# Reading a nanobody interface, variant by variant

The target is an SRPBCC family protein from Actinomycetota, possibly a single domain of it: MTSVEISRTLVKSPPELWSELQGDRLTEAVDGRITESSEPERTLAWAGRGASGTVRLESSSWGTKVTLTAEIEEQVADVGLWERMRGMQPPPPRAPEVERRLEALLDELGQAHKQPFTRD

The starting binder is a nanobody (VHH): EVQLVESGGGLVQPGGSLTLSCAASGFTVSGHLMAWYRQAPGKKRELVAYILSVDIKKYMDSVKGRFTISRDNAKNSVYLQMNSLRAEDTAVYYCAKARGGLLEVDEPGFNYWGQGTLVTVSS

Folding the sequences together gives this model.
């Protein structure tokens, strides 16, 4: 089991972020489904293939702190010496990909309504 | 290219006032979250104030009522009016622009920074 925890402070209200988390955005990011939800505590739990985690929203003086956690079950790399001599490789770790998807979710949650113009 | 140029720093007595300016080029300040940070000697850089594209503003507790962040879209500039200055306000002040359309105020969420302007509050 590998644990990941990331957080960001977003300038959106907790109700707005809670509403955004109820759609497909979270479940698509974690390739899973919401398993528990508590609006009074502003927490969600999710489960997917080989991973599970939480989302927590906390008010702060600057905005809303969004904390994502994940527990990732790494595939057992049971590739022995004789398999290696035949060119077999263990599967790559899954934790970096899960973390990247969670960071992308935080970027999406943090997006403003419209894009600014780019001059050059 | 994106550039941020701060100005207006200097030496001032306690209780005095200064106006910091941040002139932006390469993007429109009205479409972005803009912030002022400061870094005192030997301390971590800290968020002082931010302003959203819709004129929503927030301040650190110790400067509320004394500092005012504002934006002039015609001049593509952001300002920090600092009144009732105290010795603890002494720092290098930085203007910063959030990445793309992000509404994030953690330091990594800002992709462009000015070079800073020094404010010294001393008797």
């Amino acid at each position: 089991m590998t644990s990941v925890e990331i957080s960001r402070t977003l300038v959106k209200s907790p109700p707005e972020l809670w509403s955004e988390l109820q759609g497909d955005r979270l479940t698509e990011a974690v390739d899973g489904r919401i398993t528990e939800s508590s609006e009074p505590e502003r927490t969600l739990a999710w489960a997917g293939r080989g991973a599970s985690g939480t989302v927590r929203l906390e008010s702060s003086s600057w905005g809303t702190k969004v904390t994502l956690t994940a527990e990732i079950e790494e595939q057992v790399a049971d590739v022995g010496l004789w398999e290696r001599m035949r060119g077999m490789q263990p599967p790559p770790p899954r934790a970096p990909e899960v973390e990247r998807r969670l960071e992308a979710l935080l970027d999406e949650l943090g997006q403003a309504h419209k894009q600014p113009f780019t001059r050059d | 290219e994106v550039q941020l140029v701060e100005s207006g720093g200097g030496l001032v007595q306690p209780g005095g006032s200064l106006t910091l300016s941040c002139a932006a080029s390469g993007f429109t300040v009205s479409g972005h979250l803009m912030a002022w940070y400061r870094q005192a000697p030997g301390k971590k850089r800290e968020l002082v104030a931010y302003i959203l594209s819709v004129d929503i503003k927030k301040y650190m507790d110790s400067v509320k009522g004394r500092f005012t962040i504002s934006r002039d879209n015609a001049k593509n500039s952001v300002y920090l009016q600092m009144n009732s200055l105290r010795a603890e306000d002494t720092a290098v002040y930085y203007c910063a622009k959030a990445r793309g359309g992000l509404l994030e105020v953690d330091e990594p969420g800002f992709n462009y920074w000015g070079q800073g302007t020094l404010v010294t509050v001393s008797s």

The site includes a target strand (S7 to L10), the following V11 and K12, a helix end around D107 to A112, and a loop bearing W62. The binder's CDR3 runs along the strand and helix end, while CDR2 and the framework meet target W62. Numbering is sequential along each chain, not by an antibody scheme.

All structures and outcomes here come from computation, with nothing measured in an experiment. Each variant is compared with the parent, the best design so far, and replacements always refer to the binder.

## 1. L102->F/L103->Q

Problem: In CDR3, L102 touches target D107, G110 and Q111, and L103 touches target V11, K12 and A112. What does replacing both do?

Solution: The ranking hardly moves, and the parent stays. Contacts with target G110 and K12 thin out, but Q103 keeps both backbone hydrogen bonds, which may explain the tolerance.

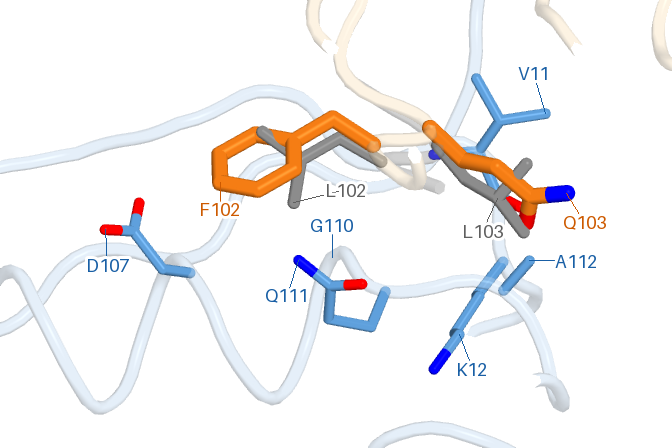
L102->F/L103->Q beside target V11, K12, D107 and Q111, with old side chains gray, new ones orange and target residues blue. In every panel, a dashed line is a polar contact in that particular model; the text counts only contacts that most of the models share.

## 2. D106->E

Problem: CDR3's D106 rests against target R8 and T9 and hydrogen-bonds to T9's backbone. Does a longer acid matter?

Solution: It is predicted to impair binding. The variant has no reliable pose, but with charge unchanged, reach is the likely issue.

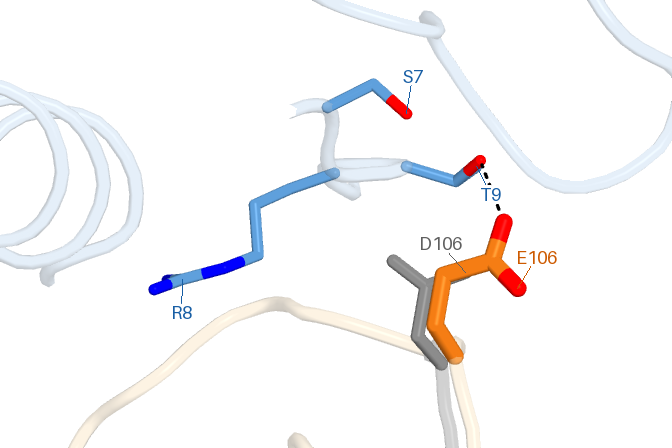
D106->E beside target S7, R8 and T9.

## 3. L102->H/D106->L

Problem: Binder L102 meets the target helix end, and D106 the strand. What if the first turns polar and the second hydrophobic?

Solution: The variant ranks lower, and its placement is uncertain. Leucine cannot make aspartate's side-chain hydrogen bond, though either replacement could be responsible.

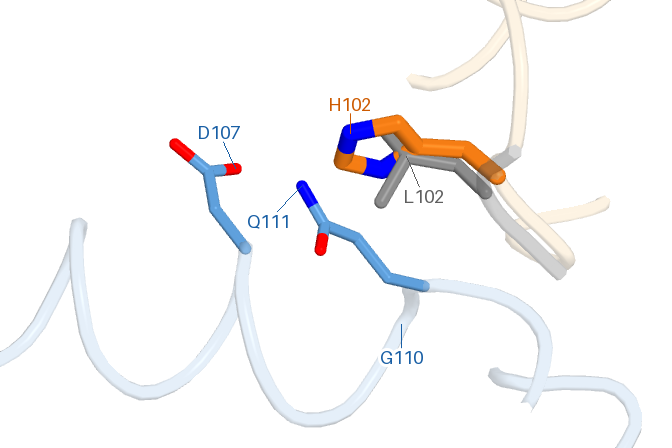
L102->H near target D107, G110 and Q111.

## 4. L33->V

Problem: L33 in CDR1 leans on target V11. How does a shorter side chain fare?

Solution: Valine ranks lower. No dependable pose shows why; it may fall short of target V11, or its branching may disturb neighboring binder residues.

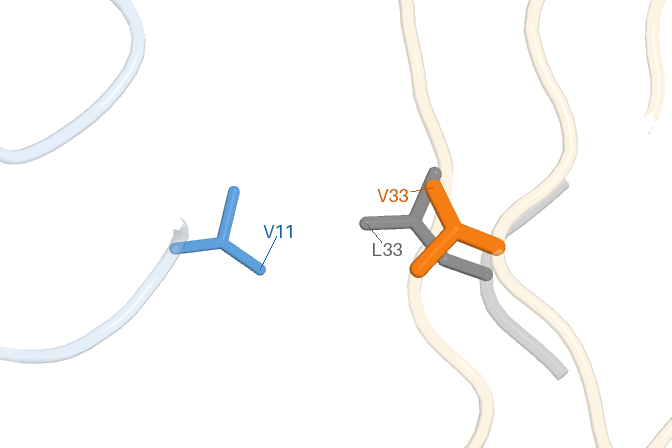
L33->V next to target V11.

## 5. Y50->K

Problem: CDR2's Y50 lies against target V11 and W62 and hydrogen-bonds to W62's backbone. What happens with lysine?

Solution: Predicted binding is severely impaired, with no trustworthy pose. A flexible, charged chain probably covers this hydrophobic patch poorly.

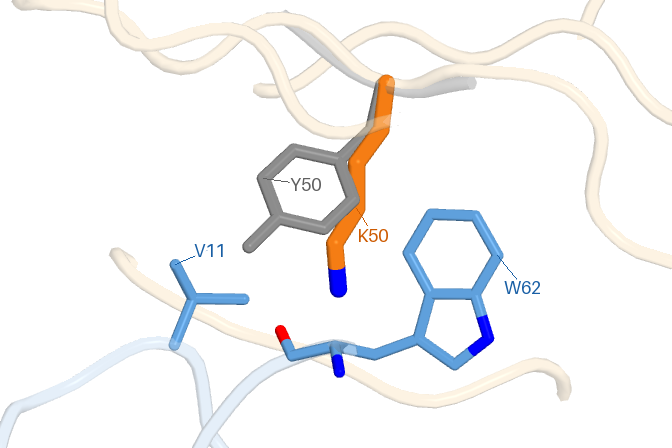
Y50->K, laid onto the parent's pose, with target V11 and W62.

## 6. L102->G

Problem: Binder L102 covers target D107, G110 and Q111. What follows from removing its side chain?

Solution: The variant ranks far higher and becomes the parent. G102 only grazes target G110 and Q111. Binder R99 loses its salt bridge to target D107, but two like-charge pairings also vanish: binder R99 with target R8, and binder E104 with target D107. Glycine may let the loop settle with less strain and repulsion.

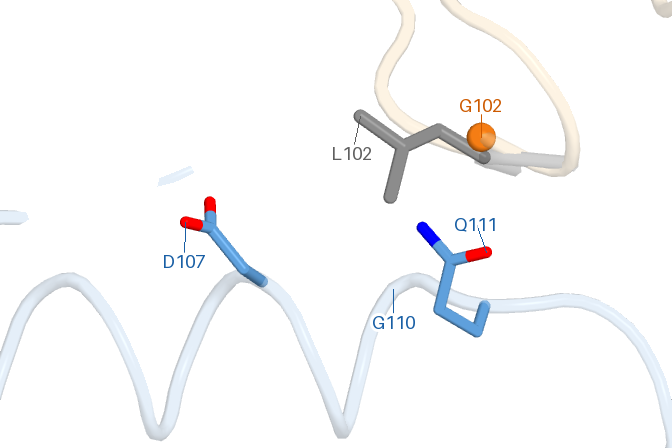
L102->G facing target D107, G110 and Q111.

## 7. L33->I/Y50->F/G101->Q

Problem: Binder L33 now only brushes target V11, while Y50 and CDR3's G101 bond to the backbones of target W62 and A112, respectively. What does changing all three do?

Solution: The combination is predicted to impair binding. I33 contacts target V11 and Q101 keeps its backbone bond, but F50, lacking a hydroxyl, loses the bond to target W62. That loss may contribute, though it is not isolated.

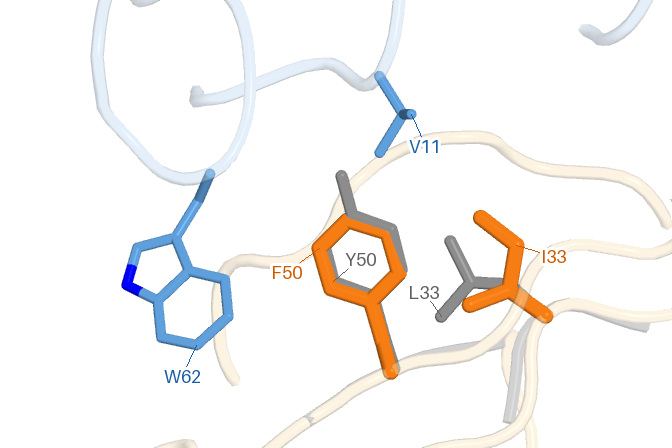
L33->I/Y50->F with target V11 and W62.

## 8. L33->V

Problem: With binder L33 making only light contact with target V11, how does valine fare in this parent?

Solution: It ranks far lower and cannot be placed reliably. So faint a contact does not explain the drop; leucine may support the binder's own structure.

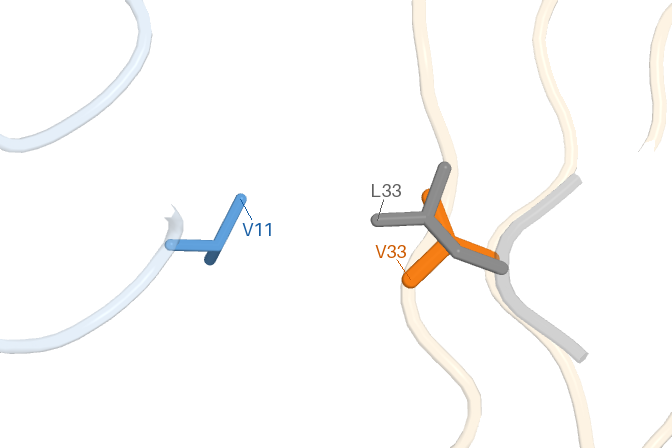
L33->V beside target V11.

## 9. L52->W/E104->Q/V105->L

Problem: CDR2's L52 touches target V11. In CDR3, E104 forms a salt bridge with target R8, and V105 contacts target T9 and V11. What do two larger hydrophobes and an amide bring?

Solution: Predicted binding is essentially unchanged, so the parent stays. W52 shifts to target A112, Q104 hydrogen-bonds to target R8, and L105 reaches target W62 while keeping its backbone bond to T9. The salt bridge appears dispensable.

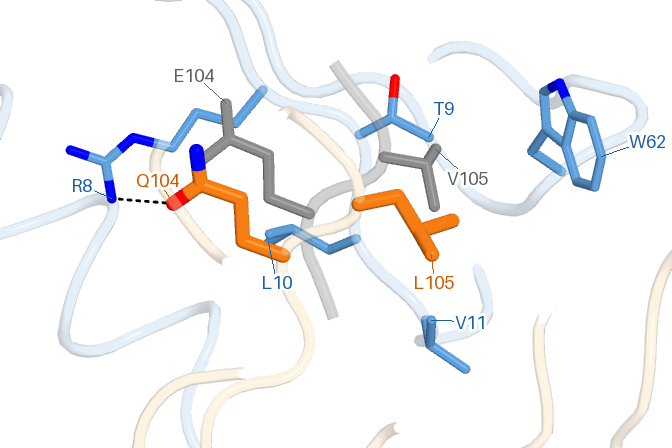
E104->Q/V105->L along target R8 to V11 and W62.

## 10. G102->H/E104->D/V105->L

Problem: Binder G102 skims the helix end, E104 lies on target R8 and L10, and V105 pairs with target T9. How does this trio rank?

Solution: It falls far below the parent, without a clear pose. Histidine may undo glycine's benefit, or aspartate may be too short; their effects cannot be separated.

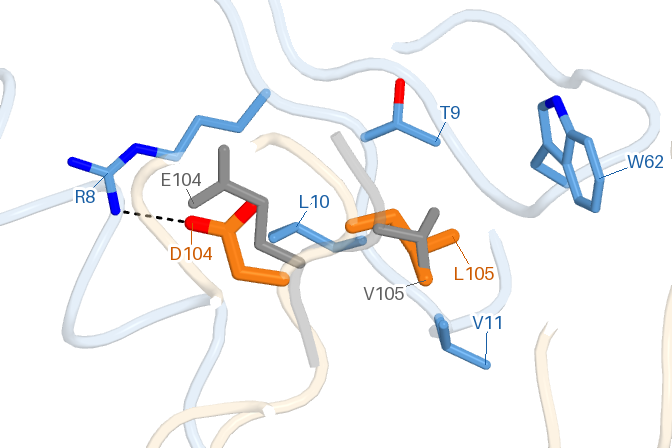
E104->D/V105->L along target R8 to V11 and W62.

## 11. Y50->L/G101->E/E104->R

Problem: Binder Y50 bonds to target W62, G101 to target A112, and E104 to target R8. What if all three change, one reversing its charge?

Solution: The variant ranks about level and is not kept. L50 still touches target W62, but the hydrogen bonds at 50 and 101 disappear. R104 lies against target R8 and L10 despite the like charge, suggesting that packing matters more than charge here. A new contact from binder K58 to target V11 may offset some losses.

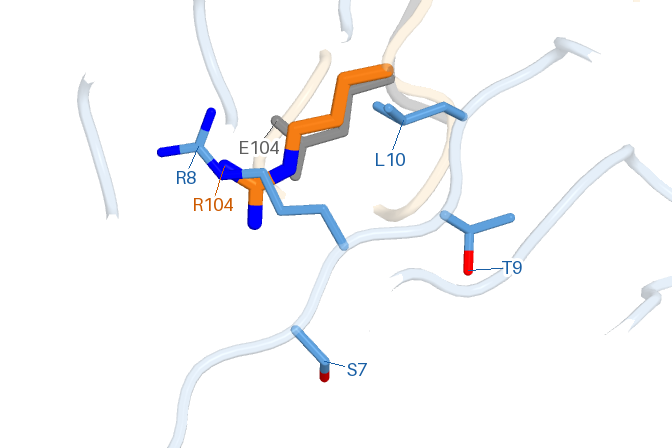
E104->R beside target S7 to L10.

## 12. Y50->W/K58->R/E104->I

Problem: Binder Y50 and CDR2's K58 both contact target W62, K58 also bonds to target S61's backbone, and E104 pairs with target R8. What is the effect of replacing them together?

Solution: This set is predicted to improve binding and is carried forward. W50 and R58 preserve the hydrogen bonds, and R58 adds contact with target S61. I104 gives up the salt bridge but spans target R8, L10 and G110. Binder P108 gains target R8, while L52 and V105 leave target V11. Better packing plausibly explains the shared gain.

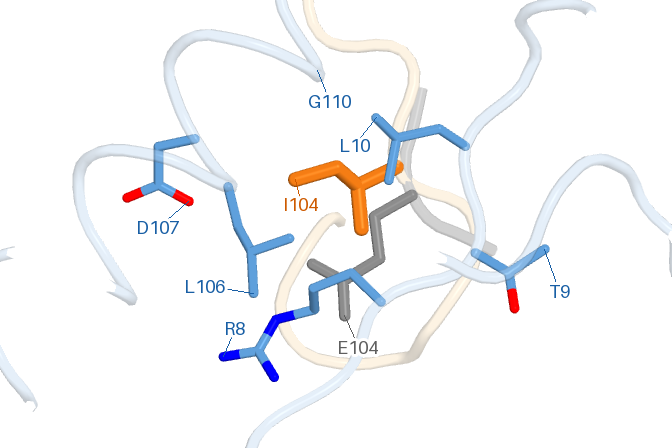
E104->I among target R8, L10, L106, D107 and G110.

## 13. V54->E/G100->L

Problem: CDR2's V54 has no lasting target contact, and CDR3's G100 just reaches target Q111. Do these positions matter?

Solution: The pair ranks higher and gives the new parent. L100's backbone hydrogen-bonds to target Q111, while E54 stays off the interface. Leucine may steady the loop and glutamate may suit the solvent, but neither is tested alone.

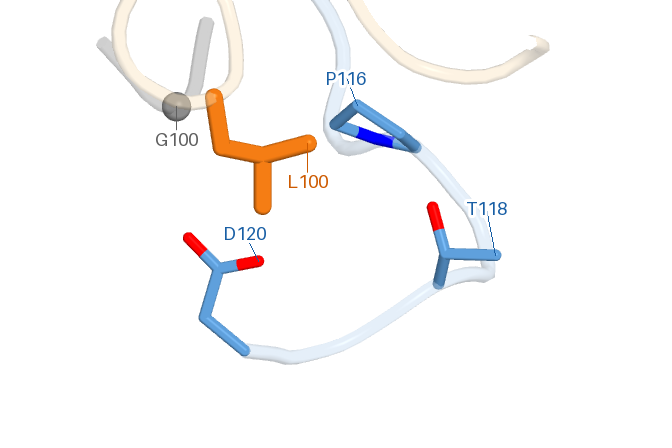
G100->L with target P116, T118 and D120.

## 14. T28->V/R58->G

Problem: CDR1's T28 makes no consistent target contact, while R58 rests on target W62. How do valine and glycine compare?

Solution: They are predicted to impair binding greatly. G58 scarcely reaches target W62, and binder L103 loses its packing against target V11. Since V28 remains off the interface, losing arginine is the likelier cause.

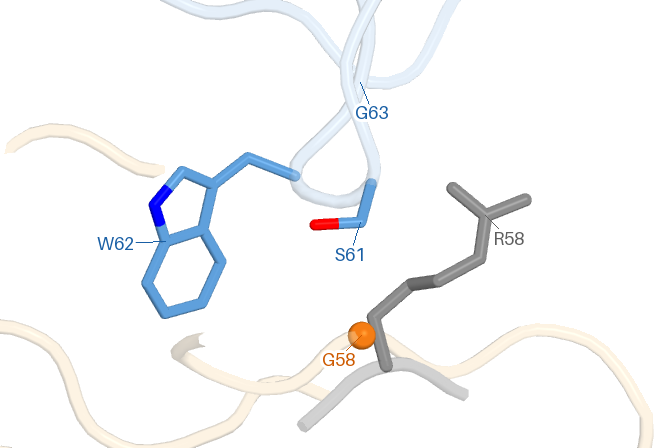
R58->G near target S61, W62 and G63.

## 15. G101->I

Problem: Binder G101 shares a backbone hydrogen bond with target A112. What does a branched side chain do here?

Solution: The ranking drops. I101 keeps that bond and touches target Q111, but binder L100 loses its bond to Q111. The added bulk may distort the turn.

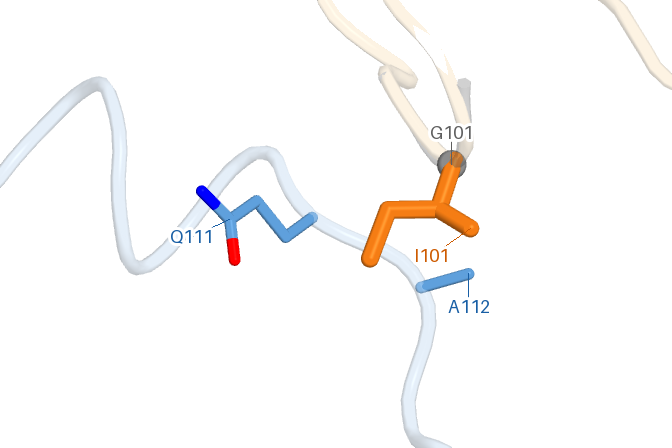
G101->I beside target Q111 and A112.

## 16. L33->I/R58->K/L103->G

Problem: Binder L33 grazes target V11, R58 contacts target W62, and L103 nestles among target V11, K12 and A112. What comes of two conservative replacements and a glycine?

Solution: The variant ranks far lower, with its pose unresolved. Because I33 and K58 each appear in designs with defined poses, losing L103's side chain is the leading suspect, though unproven.

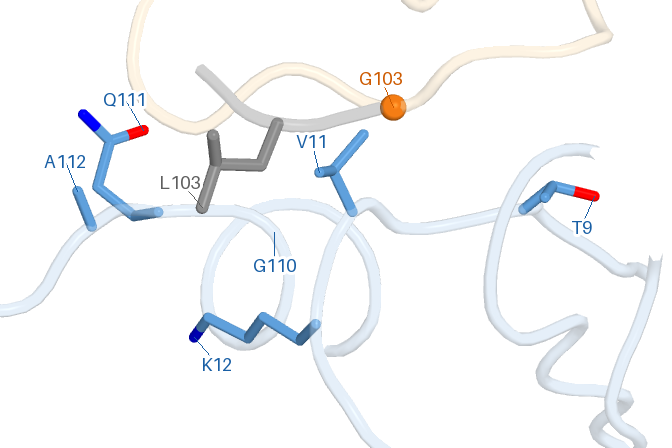
L103->G, laid onto the parent's pose, with target V11, K12, G110 and A112.

## What this target wants

The best design, variant 13, ranks far above the start and carries Y50->W/V54->E/K58->R/G100->L/L102->G/E104->I. Its interface is predicted with confidence.

Its sequence is: EVQLVESGGGLVQPGGSLTLSCAASGFTVSGHLMAWYRQAPGKKRELVAWILSEDIKRYMDSVKGRFTISRDNAKNSVYLQMNSLRAEDTAVYYCAKARLGGLIVDEPGFNYWGQGTLVTVSS

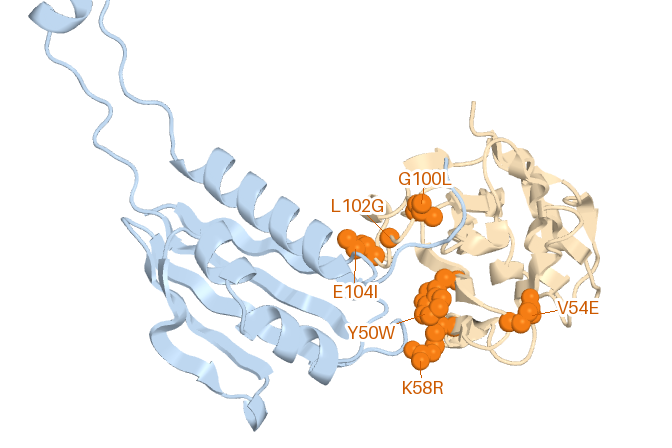
The final complex, with the target pale blue, the binder pale orange and side chains that differ from the start as orange spheres.

The predictions favor a CDR3 that pairs backbone to backbone with the target: binder G101 with A112, L103 with V11 and G110, and V105 with T9. They prefer glycine at binder positions 101 and 102, a substantial side chain at 103, and the short aspartate at 106. Position 104 seems to need packing against target R8 and L10 more than negative charge. Binder L100 and E54 are supported only as a pair.

Around target W62, the predictions favor a cradle of binder L47, W50, R58 and M60, with a hydrogen-bonding aromatic at 50 and a long side chain at 58. Leucine is best retained at 33 despite its faint contact.

They disfavor valine at binder position 33, lysine at 50, isoleucine at 101 and glutamate at 106, and probably also glycine at 58 or 103.